The target was the toxin component of a RelE-family toxin-antitoxin system from Bacteroidota.

Target sequence: MKEIRVVYKTPQFEAFYASLPVKVQTKFKYVIDVITTIYDVSTKFVKHLENTDLYEMRVSVGNNEYRTILFAVDKSNIIESTKIVLLNGFLKKSTKEYRKQIELAQSILKKLEQ

Starting nanobody, numbered sequentially along the chain: QVQLQESGGGLVQAGGSLRLSCAASGNILGILRTGWYRQAPGKERELVASIRQSGSTNYADSVKGRFTISRDNAKNTVYLQMNSLKPEDTAVYYCAARVLEEPPDDRGEFEVPRYWGQGTQVTVSS

Predicted complex (target, then binder):
Amino acid sequence: MKEIRVVYKTPQFEAFYASLPVKVQTKFKYVIDVITTIYDVSTKFVKHLENTDLYEMRVSVGNNEYRTILFAVDKSNIIESTKIVLLNGFLKKSTKEYRKQIELAQSILKKLEQ
Amino acid sequence: QVQLQESGGGLVQAGGSLRLSCAASGNILGILRTGWYRQAPGKERELVASIRQSGSTNYADSVKGRFTISRDNAKNTVYLQMNSLKPEDTAVYYCAARVLEEPPDDRGEFEVPRYWGQGTQVTVSS
Repeated sequence: MKEIRVVYKTPQFEAFYASLPVKVQTKFKYVIDVITTIYDVSTKFVKHLENTDLYEMRVSVGNNEYRTILFAVDKSNIIESTKIVLLNGFLKKSTKEYRKQIELAQSILKKLEQ
Repeated sequence: QVQLQESGGGLVQAGGSLRLSCAASGNILGILRTGWYRQAPGKERELVASIRQSGSTNYADSVKGRFTISRDNAKNTVYLQMNSLKPEDTAVYYCAARVLEEPPDDRGEFEVPRYWGQGTQVTVSS
């Protein structure tokens, strides 16, 4: 299967991923494979975060909703981009925690680009 | 690897305008951020403005409202429009980019080196 996007994983994402049960890791691998191989990625998997340059990747396992914040490097539109950075990951629990994770992802990106 | 080439510097009277250009070549798809920096004699190099491939911008307080950074995707070129120039803006202006690069193997961490242009002199006379 031919990859059309390269996915780069930060240490923050890798630490999160390593902490997950194998069943959840398997679903993450599936969604990442969709992002790397499918041009028209469904909004079920990836959604733009309003007023930011960031996207959220969505992974559902049972009643748990996992999120990863990602950045499209070479284009402003993830559909057209060929390089994606996975910044962090978390289990969505509350609106307050969700906002904090977006701020963390923005901080991670700022450190990479400064 | 990325190569950056500045142009557009020169001598201008206070109140005047100049436009700097930074043409990028090589691994341009990996560019995270392109910025303009300046260094006046006896001073440290400072960030003036920066722009992402998305168009998102950031400016130093000293140039807000006078300078505009922009990009032309078709030409892989970043511009710095400098208006209402002051003698204090006199400096060598450098283009720089942070570039996402893959390690040699798939288990290594990726690198984000910074590449610099050679600089272009801007002189604002009173």

All structures and effects were computed rather than measured, each effect coming from a comparison of predicted interfaces.

The first mutant combined Glu102Pro and Pro103Val in CDR3. Binder Glu102 had packed against and hydrogen-bonded to target Tyr8, while Pro103 had no persistent contact. The pair likely made the nanobody a tighter binder than the starting design, and this mutant became the current lead. Pro102 kept the packing without the hydrogen bond, and Val103 stayed clear of the target. Binder Gly108 gained a backbone-to-backbone hydrogen bond with target Lys9, and binder Phe110 reached target Val85. Moving the proline may have reshaped the loop to fit along this target strand.

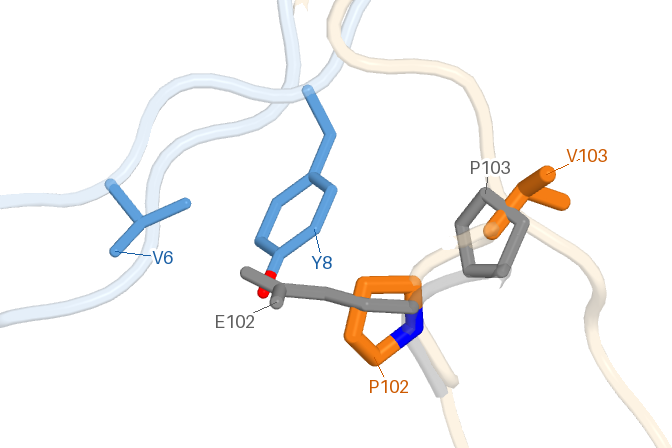
Glu102Pro and Pro103Val near target Val6 and Tyr8, with old side chains in gray, new ones in orange and target residues in blue. In every panel, a dashed line is a polar contact in that particular model; some don't hold up in repeat predictions, and the text doesn't count them.

Leu32Tyr in CDR1 was paired with Leu100Ile in CDR3. In the current lead, Leu32 lay against target Phe71 and Val73, and Leu100 against target Tyr8. Predicted binding after these edits was much weaker. No reliable binding arrangement emerged, so contacts could not explain the result. Tyrosine may have been too bulky for the hydrophobic patch under position 32.

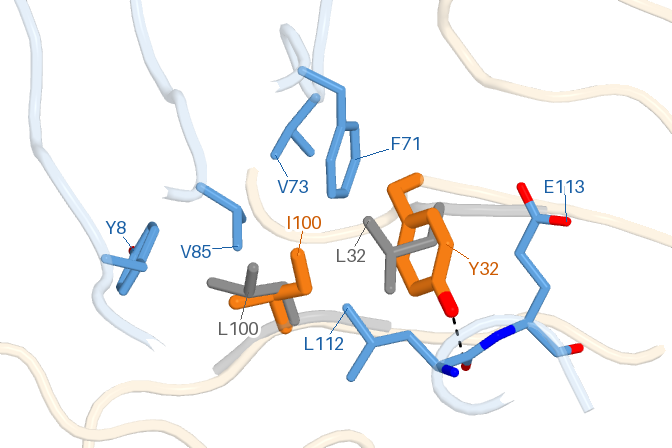
Leu32Tyr and Leu100Ile with target Tyr8, Phe71, Val73 and Leu112.

Gln53Trp in CDR2 and Gly108Ile replaced a residue resting on target Asp74 and the glycine bonded to the backbone of target Lys9. The binding prediction was a large loss. Trp53 moved onto target Asp53, Phe71 and Leu109 and hydrogen-bonded to target Glu113, while binder Arg52 lost target Phe71 and binder Arg33 lost its salt bridge to Glu113. Ile108 only grazed the target, without the backbone bond. The indole may have competed for space with Arg52, and the branched isoleucine may have distorted CDR3.

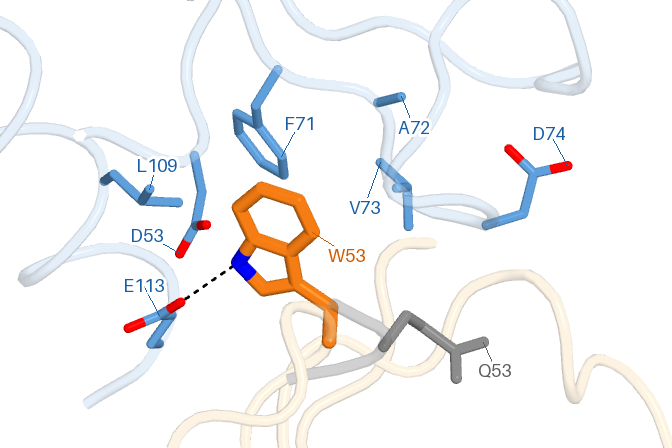
Gln53Trp with target Asp53, Phe71, Asp74, Leu109 and Glu113.

Arg98Leu and Arg114Thr removed two CDR3 arginines. Both had hydrogen-bonded to the backbone of target Gln114, and Arg98 had also lain against target Glu113 and Gln114. The edits likely made the binder far looser than the current lead. Leu98 touched only Glu113, Thr114 made no lasting contact, and the salt bridge from binder Arg33 was lost. The acidic end of the target chain probably favored long, positively charged hydrogen-bond donors.

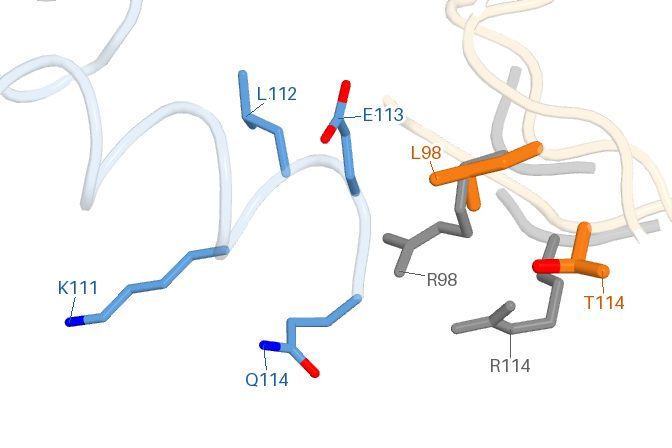
Arg98Leu and Arg114Thr with target Lys111 through Gln114.

The next mutant carried Arg33Tyr in CDR1 and Gln53Lys. Arg33 had formed a salt bridge with target Glu113, and Gln53 had touched target Asp74. Modelled binding was much weaker. Tyr33 still met Glu113 but could not pair with its charge. Lys53 hydrogen-bonded to the backbone of target Ala72 and Lys75, while binder Arg52 left target Phe71 and Leu109. The new bonds apparently did not make up for the lost ion pair and packing.

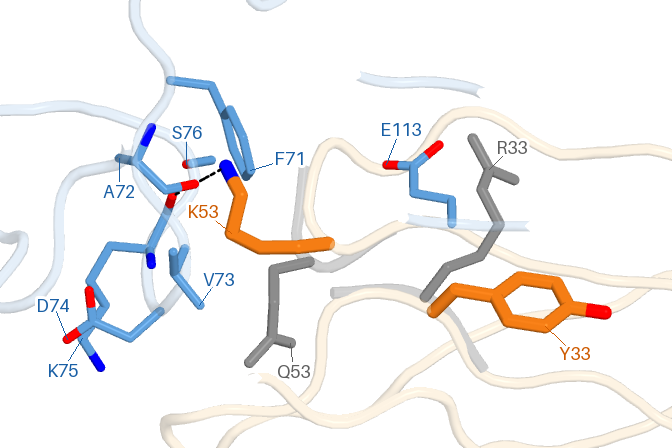
Gln53Lys and Arg33Tyr with target Phe71 through Ser76 and Glu113.

Leu29Tyr in CDR1 was combined with Arg98Tyr. Leu29 had rested on target Asp74 and Lys83, and Arg98 had held the end of the target chain. The predicted effect on binding was a large loss. Tyr29 made only glancing contact. Tyr98 preserved the packing on target Glu113 and Gln114, but the backbone hydrogen bonds from both binder positions 98 and 114 disappeared, suggesting that packing alone was insufficient there.

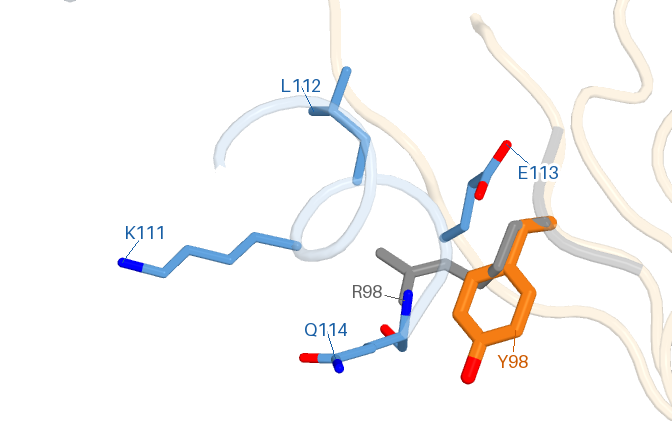
Arg98Tyr with target Lys111 through Gln114.

Leu32Ile and Gln53Arg altered the residues covering target Phe71 and Val73 and target Asp74, respectively. Together they likely gave a looser binder than the current lead. Ile32 shifted to target Leu112 and Glu113. Arg53 lay over Phe71 and Val73 and formed a salt bridge with target Asp53, but binder Arg52 lost its own bridge to that residue, and binder Arg33 its bridge to Glu113. The added arginine seemed to displace an existing interaction rather than supplement it.

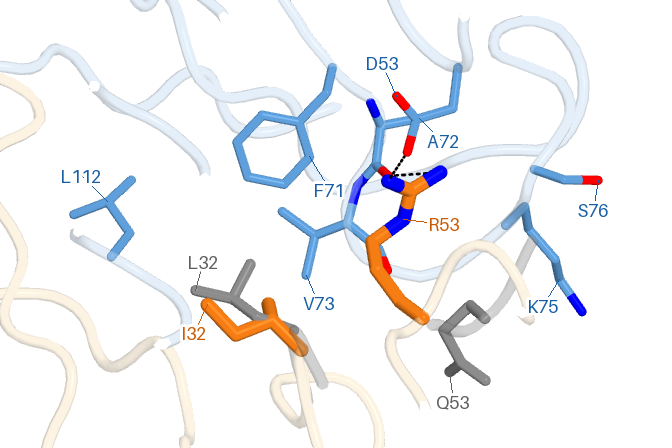
Gln53Arg and Leu32Ile with target Asp53, Phe71, Val73 and Leu112.

Ser54Thr and Ser56Arg changed two CDR2 serines that hydrogen-bonded to target Asp53, with Ser54 also touching target Ser76. Binding was predicted to be weaker. Thr54 retained both contacts, and Arg56 formed a salt bridge with Asp53. However, binder Leu29 left target Asp74 and Lys83, and binder Arg52 left target Phe71. The larger side chains may have nudged the nanobody out of position.

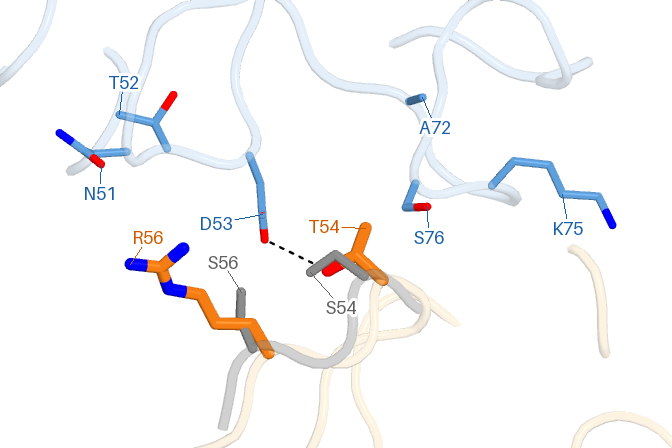
Ser54Thr and Ser56Arg with target Asp53, Lys75 and Ser76.

Leu29Phe was tested with Phe110Met. Leu29 had contacted target Asp74 and Lys83, while Phe110 in CDR3 had spanned target Tyr8, Lys9, Thr10, Val85 and Leu112. The binding prediction was essentially no change, and the current lead was kept. Met110 preserved all those contacts except Val85, suggesting that a flexible hydrophobic side chain could fill much of this site. Phe29 touched target Val6 and Lys83 and made a backbone hydrogen bond with the latter. Such gains may have offset losses at binder Arg52 and Ser54.

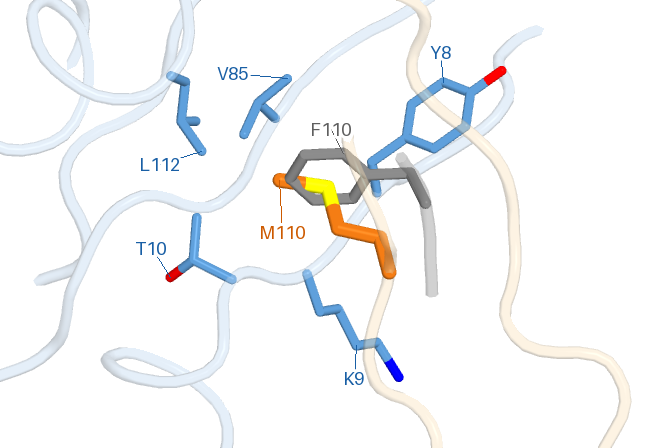
Phe110Met with target Tyr8, Lys9, Thr10, Val85 and Leu112.

Leu29Tyr and Leu32Gly replaced the CDR1 leucines that sat on target Asp74 and Lys83 and on target Phe71 and Val73. The resulting binder was likely looser than the current lead. Neither new residue did more than brush the target. Binder Ile31 moved onto target Phe71, Val85 and Leu109, while binder Ser54 lost its hydrogen bond to target Asp53. CDR1 appeared to rearrange to cover the vacated hydrophobic surface, at some cost to CDR2.

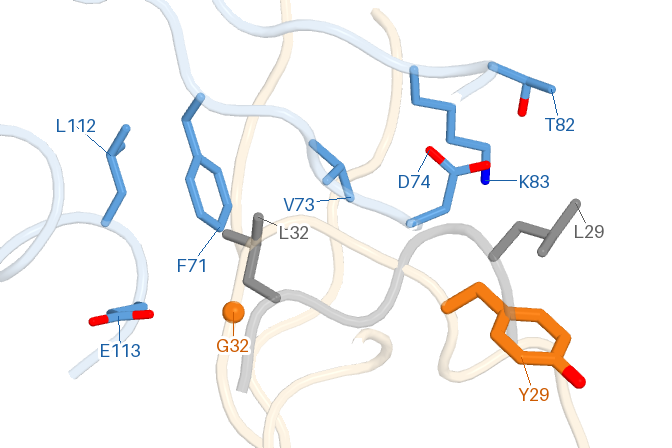
Leu32Gly and Leu29Tyr with target Phe71, Val73, Asp74 and Lys83.

Gln53Tyr and Arg98Tyr put aromatic rings in place of the contacts to target Asp74 and to target Glu113 and Gln114. Computed binding was much weaker. The complex could not be modelled with confidence, leaving no contacts to interpret, although the result agreed with the earlier losses on replacing binder Arg98.

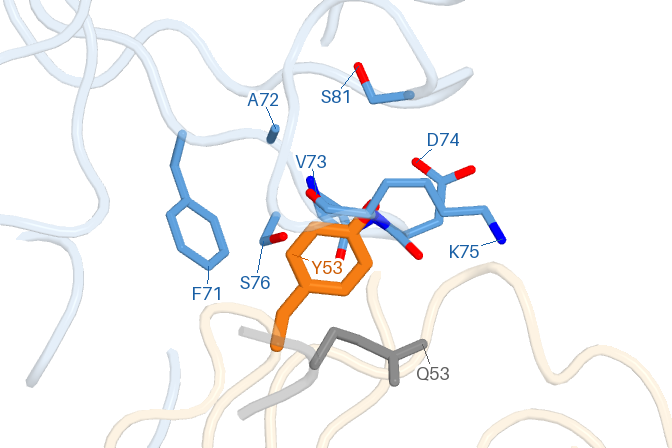
Gln53Tyr, laid onto the earlier design's pose, with target Phe71 through Ser76.

Val112Leu and Arg114Asp both lay in CDR3, where Val112 had touched target Leu112 and Arg114 had bonded to the backbone of target Gln114. The predicted effect was a loss. The new leucine kept the valine's contact, but Asp114 had no stable partner. Salt bridges from binder Arg33 to target Glu113 and from binder Arg52 to target Asp53 also disappeared. A carboxylate could not donate the arginine's hydrogen bond and may have been repelled by the acidic chain end.

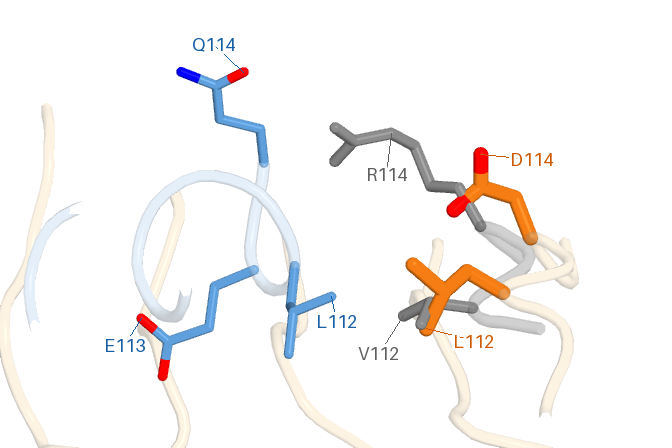
Val112Leu and Arg114Asp with target Leu112, Glu113 and Gln114.

Arg98Leu was next paired with Leu100His, changing the residues that held target Glu113 and Gln114 and that lay against target Tyr8. These edits likely made the binder far looser than the current lead. No trustworthy model of the complex was obtained. Loss of the arginine was a plausible cause, although a more polar residue beside Tyr8 could also have contributed.

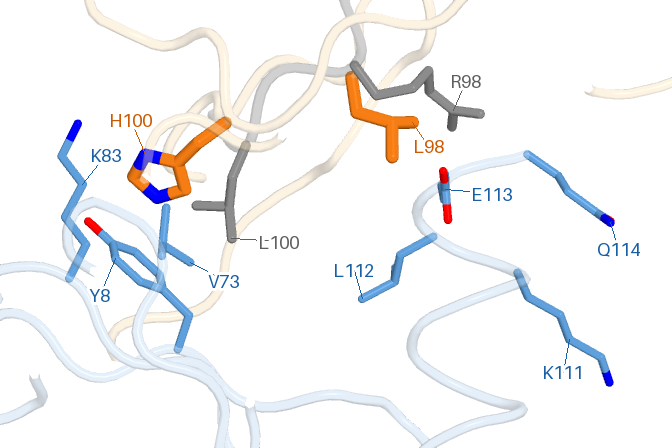
Arg98Leu and Leu100His with target Tyr8, Val73, Glu113 and Gln114.

Gln53Tyr and Val112Leu enlarged the residues touching target Asp74 and target Leu112. Predicted binding was much weaker. The placement of the nanobody was again uncertain, so contacts offered no explanation. Both mutants containing Tyr53 had behaved this way, which cast suspicion on the tyrosine without isolating its effect.

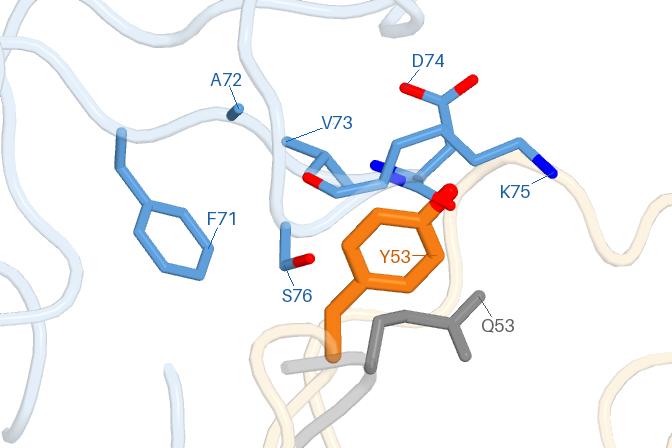
Gln53Tyr, superimposed on the earlier design's pose, with target Phe71 through Ser76.

Arg98Thr and Gly108Gln affected the residues bonded to the backbones of target Gln114 and Lys9, respectively. The binding prediction was a large loss. Gln108 kept the backbone bond and added another hydrogen bond to Lys9, whereas Thr98 touched only target Glu113. Binder Leu29 lost its contacts and binder Arg33 its salt bridge. With the Lys9 bond intact, the shortened, uncharged residue 98 seemed the likelier cause.

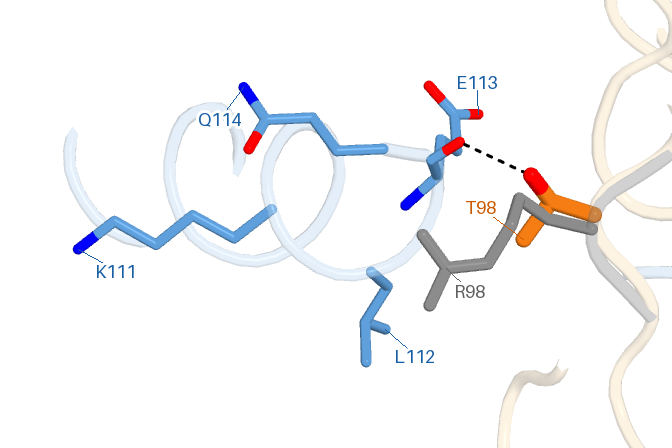
Arg98Thr with target Lys111 through Gln114.

Gln53Lys was combined with Phe110Ala. Gln53 had touched target Asp74, and Phe110 had filled the site between target Tyr8 and Leu112. The mutant was likely a far looser binder than the current lead, and no dependable arrangement was found for it. Alanine, unlike methionine, would probably leave that site largely empty, though Lys53 had also featured in an earlier large loss.

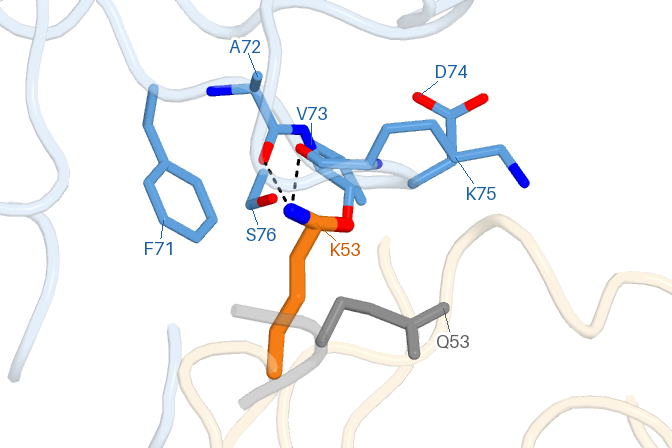
Gln53Lys with target Phe71 through Ser76.

Leu29Ser and Leu100Ile changed the leucines lying against target Asp74 and Lys83 and against target Tyr8. Modelled binding was stronger, and this mutant became the current lead, carrying both edits forward. Ser29 kept both contacts and hydrogen-bonded to Lys83, as did binder Asn27. Ile100 touched target Val73 as well as Tyr8, and binder Gln53 gained a bond to the Asp74 backbone, although binder Phe110 lost target Val85. A small polar residue probably suited the charged surface near position 29. The result also suggested that Leu32Tyr had driven the earlier loss involving Leu100Ile.

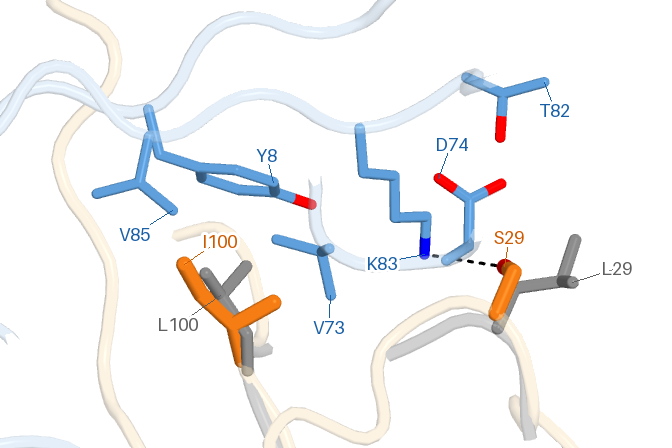
Leu29Ser and Leu100Ile with target Tyr8, Val73, Asp74 and Lys83.

Arg52Tyr and Gln53Met altered adjacent CDR2 residues. Arg52 had formed salt bridges with target Asp53 and Glu113 while lying across target Phe71 and Leu109, and Gln53 had bonded to the backbone of target Asp74. The predicted effect was a large loss. Tyr52 touched only Glu113, Met53 met target Val73 and Asp74 without a hydrogen bond, and binder Arg33 lost its salt bridge. Removing the charged link between two target carboxylates probably accounted for much of the decline.

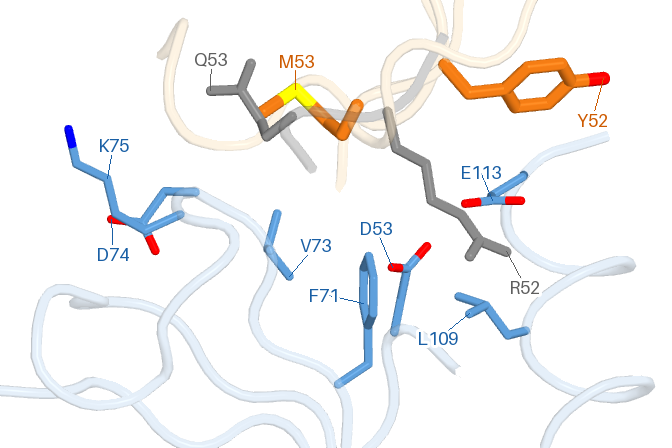
Arg52Tyr and Gln53Met with target Asp53, Phe71, Asp74, Leu109 and Glu113.

Gln53His was paired with Glu109Arg in CDR3. Gln53 had packed on target Asp74 and bonded to its backbone, while Glu109 had only skimmed target Tyr8. The edits likely made the binder tighter than the current lead, and both were retained. His53 preserved the glutamine's interactions and also reached target Lys75, and binder Arg98 gained a hydrogen bond to the backbone of target Leu112. Arg109 remained marginal to the interface. A compact hydrogen-bonding ring may have fitted this target loop well, but an effect of the charge reversal could not be excluded.

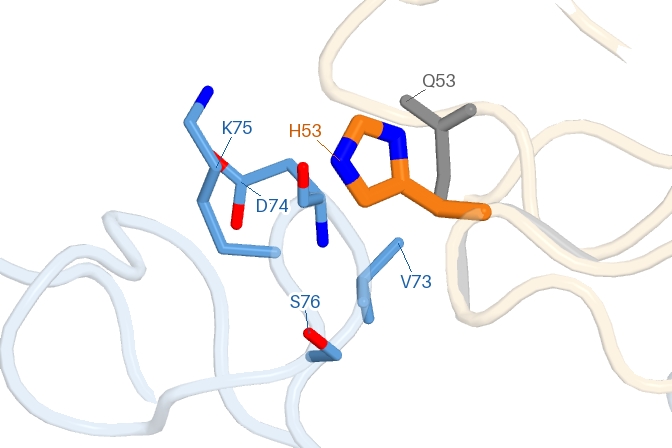
Gln53His with target Val73, Asp74, Lys75 and Ser76.

This mutant was the best overall, carrying Leu29Ser, Gln53His, Leu100Ile, Glu102Pro, Pro103Val and Glu109Arg. Its interface was modelled with confidence, and its predicted binding was far stronger than that of the starting design.

Final sequence: QVQLQESGGGLVQAGGSLRLSCAASGNISGILRTGWYRQAPGKERELVASIRHSGSTNYADSVKGRFTISRDNAKNTVYLQMNSLKPEDTAVYYCAARVIEPVPDDRGRFEVPRYWGQGTQVTVSS

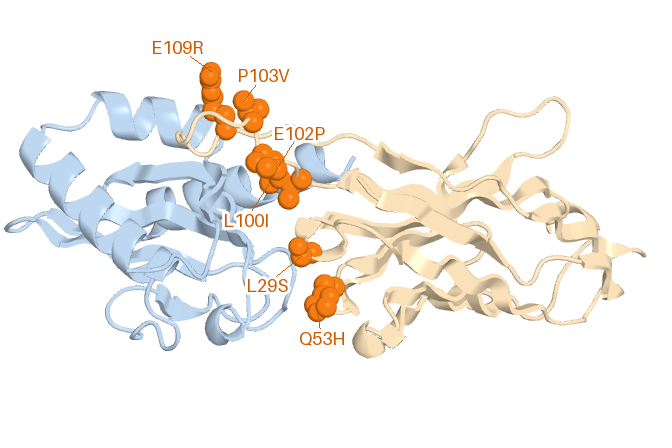
The final complex, with the target in pale blue, the binder in pale orange and side chains differing from the start as orange spheres.

Because edits always came in pairs, preferences at single positions remained inferences. The predictions favored binder arginines at 33, 52, 98 and 114, facing target Asp53 and the chain end at Glu113 and Gln114. Every mutant that replaced one fared worse. They also favored hydrophobic cover from binder Leu32 on target Phe71 and Val73, Ile100 and Pro102 on target Tyr8, and phenylalanine or possibly methionine at 110 between target Tyr8 and Leu112. Small or compact polar binder residues suited the edges: Ser29 at target Lys83, His53 at the target Asp74 backbone and Ser54 at target Asp53, with Gly108 pairing along the backbone of target Lys9. The predictions argued against tyrosine at binder positions 29, 32 or 53, tryptophan or long basic side chains at 53, a much smaller residue at 32 or 110, and new contacts gained at the expense of existing salt bridges.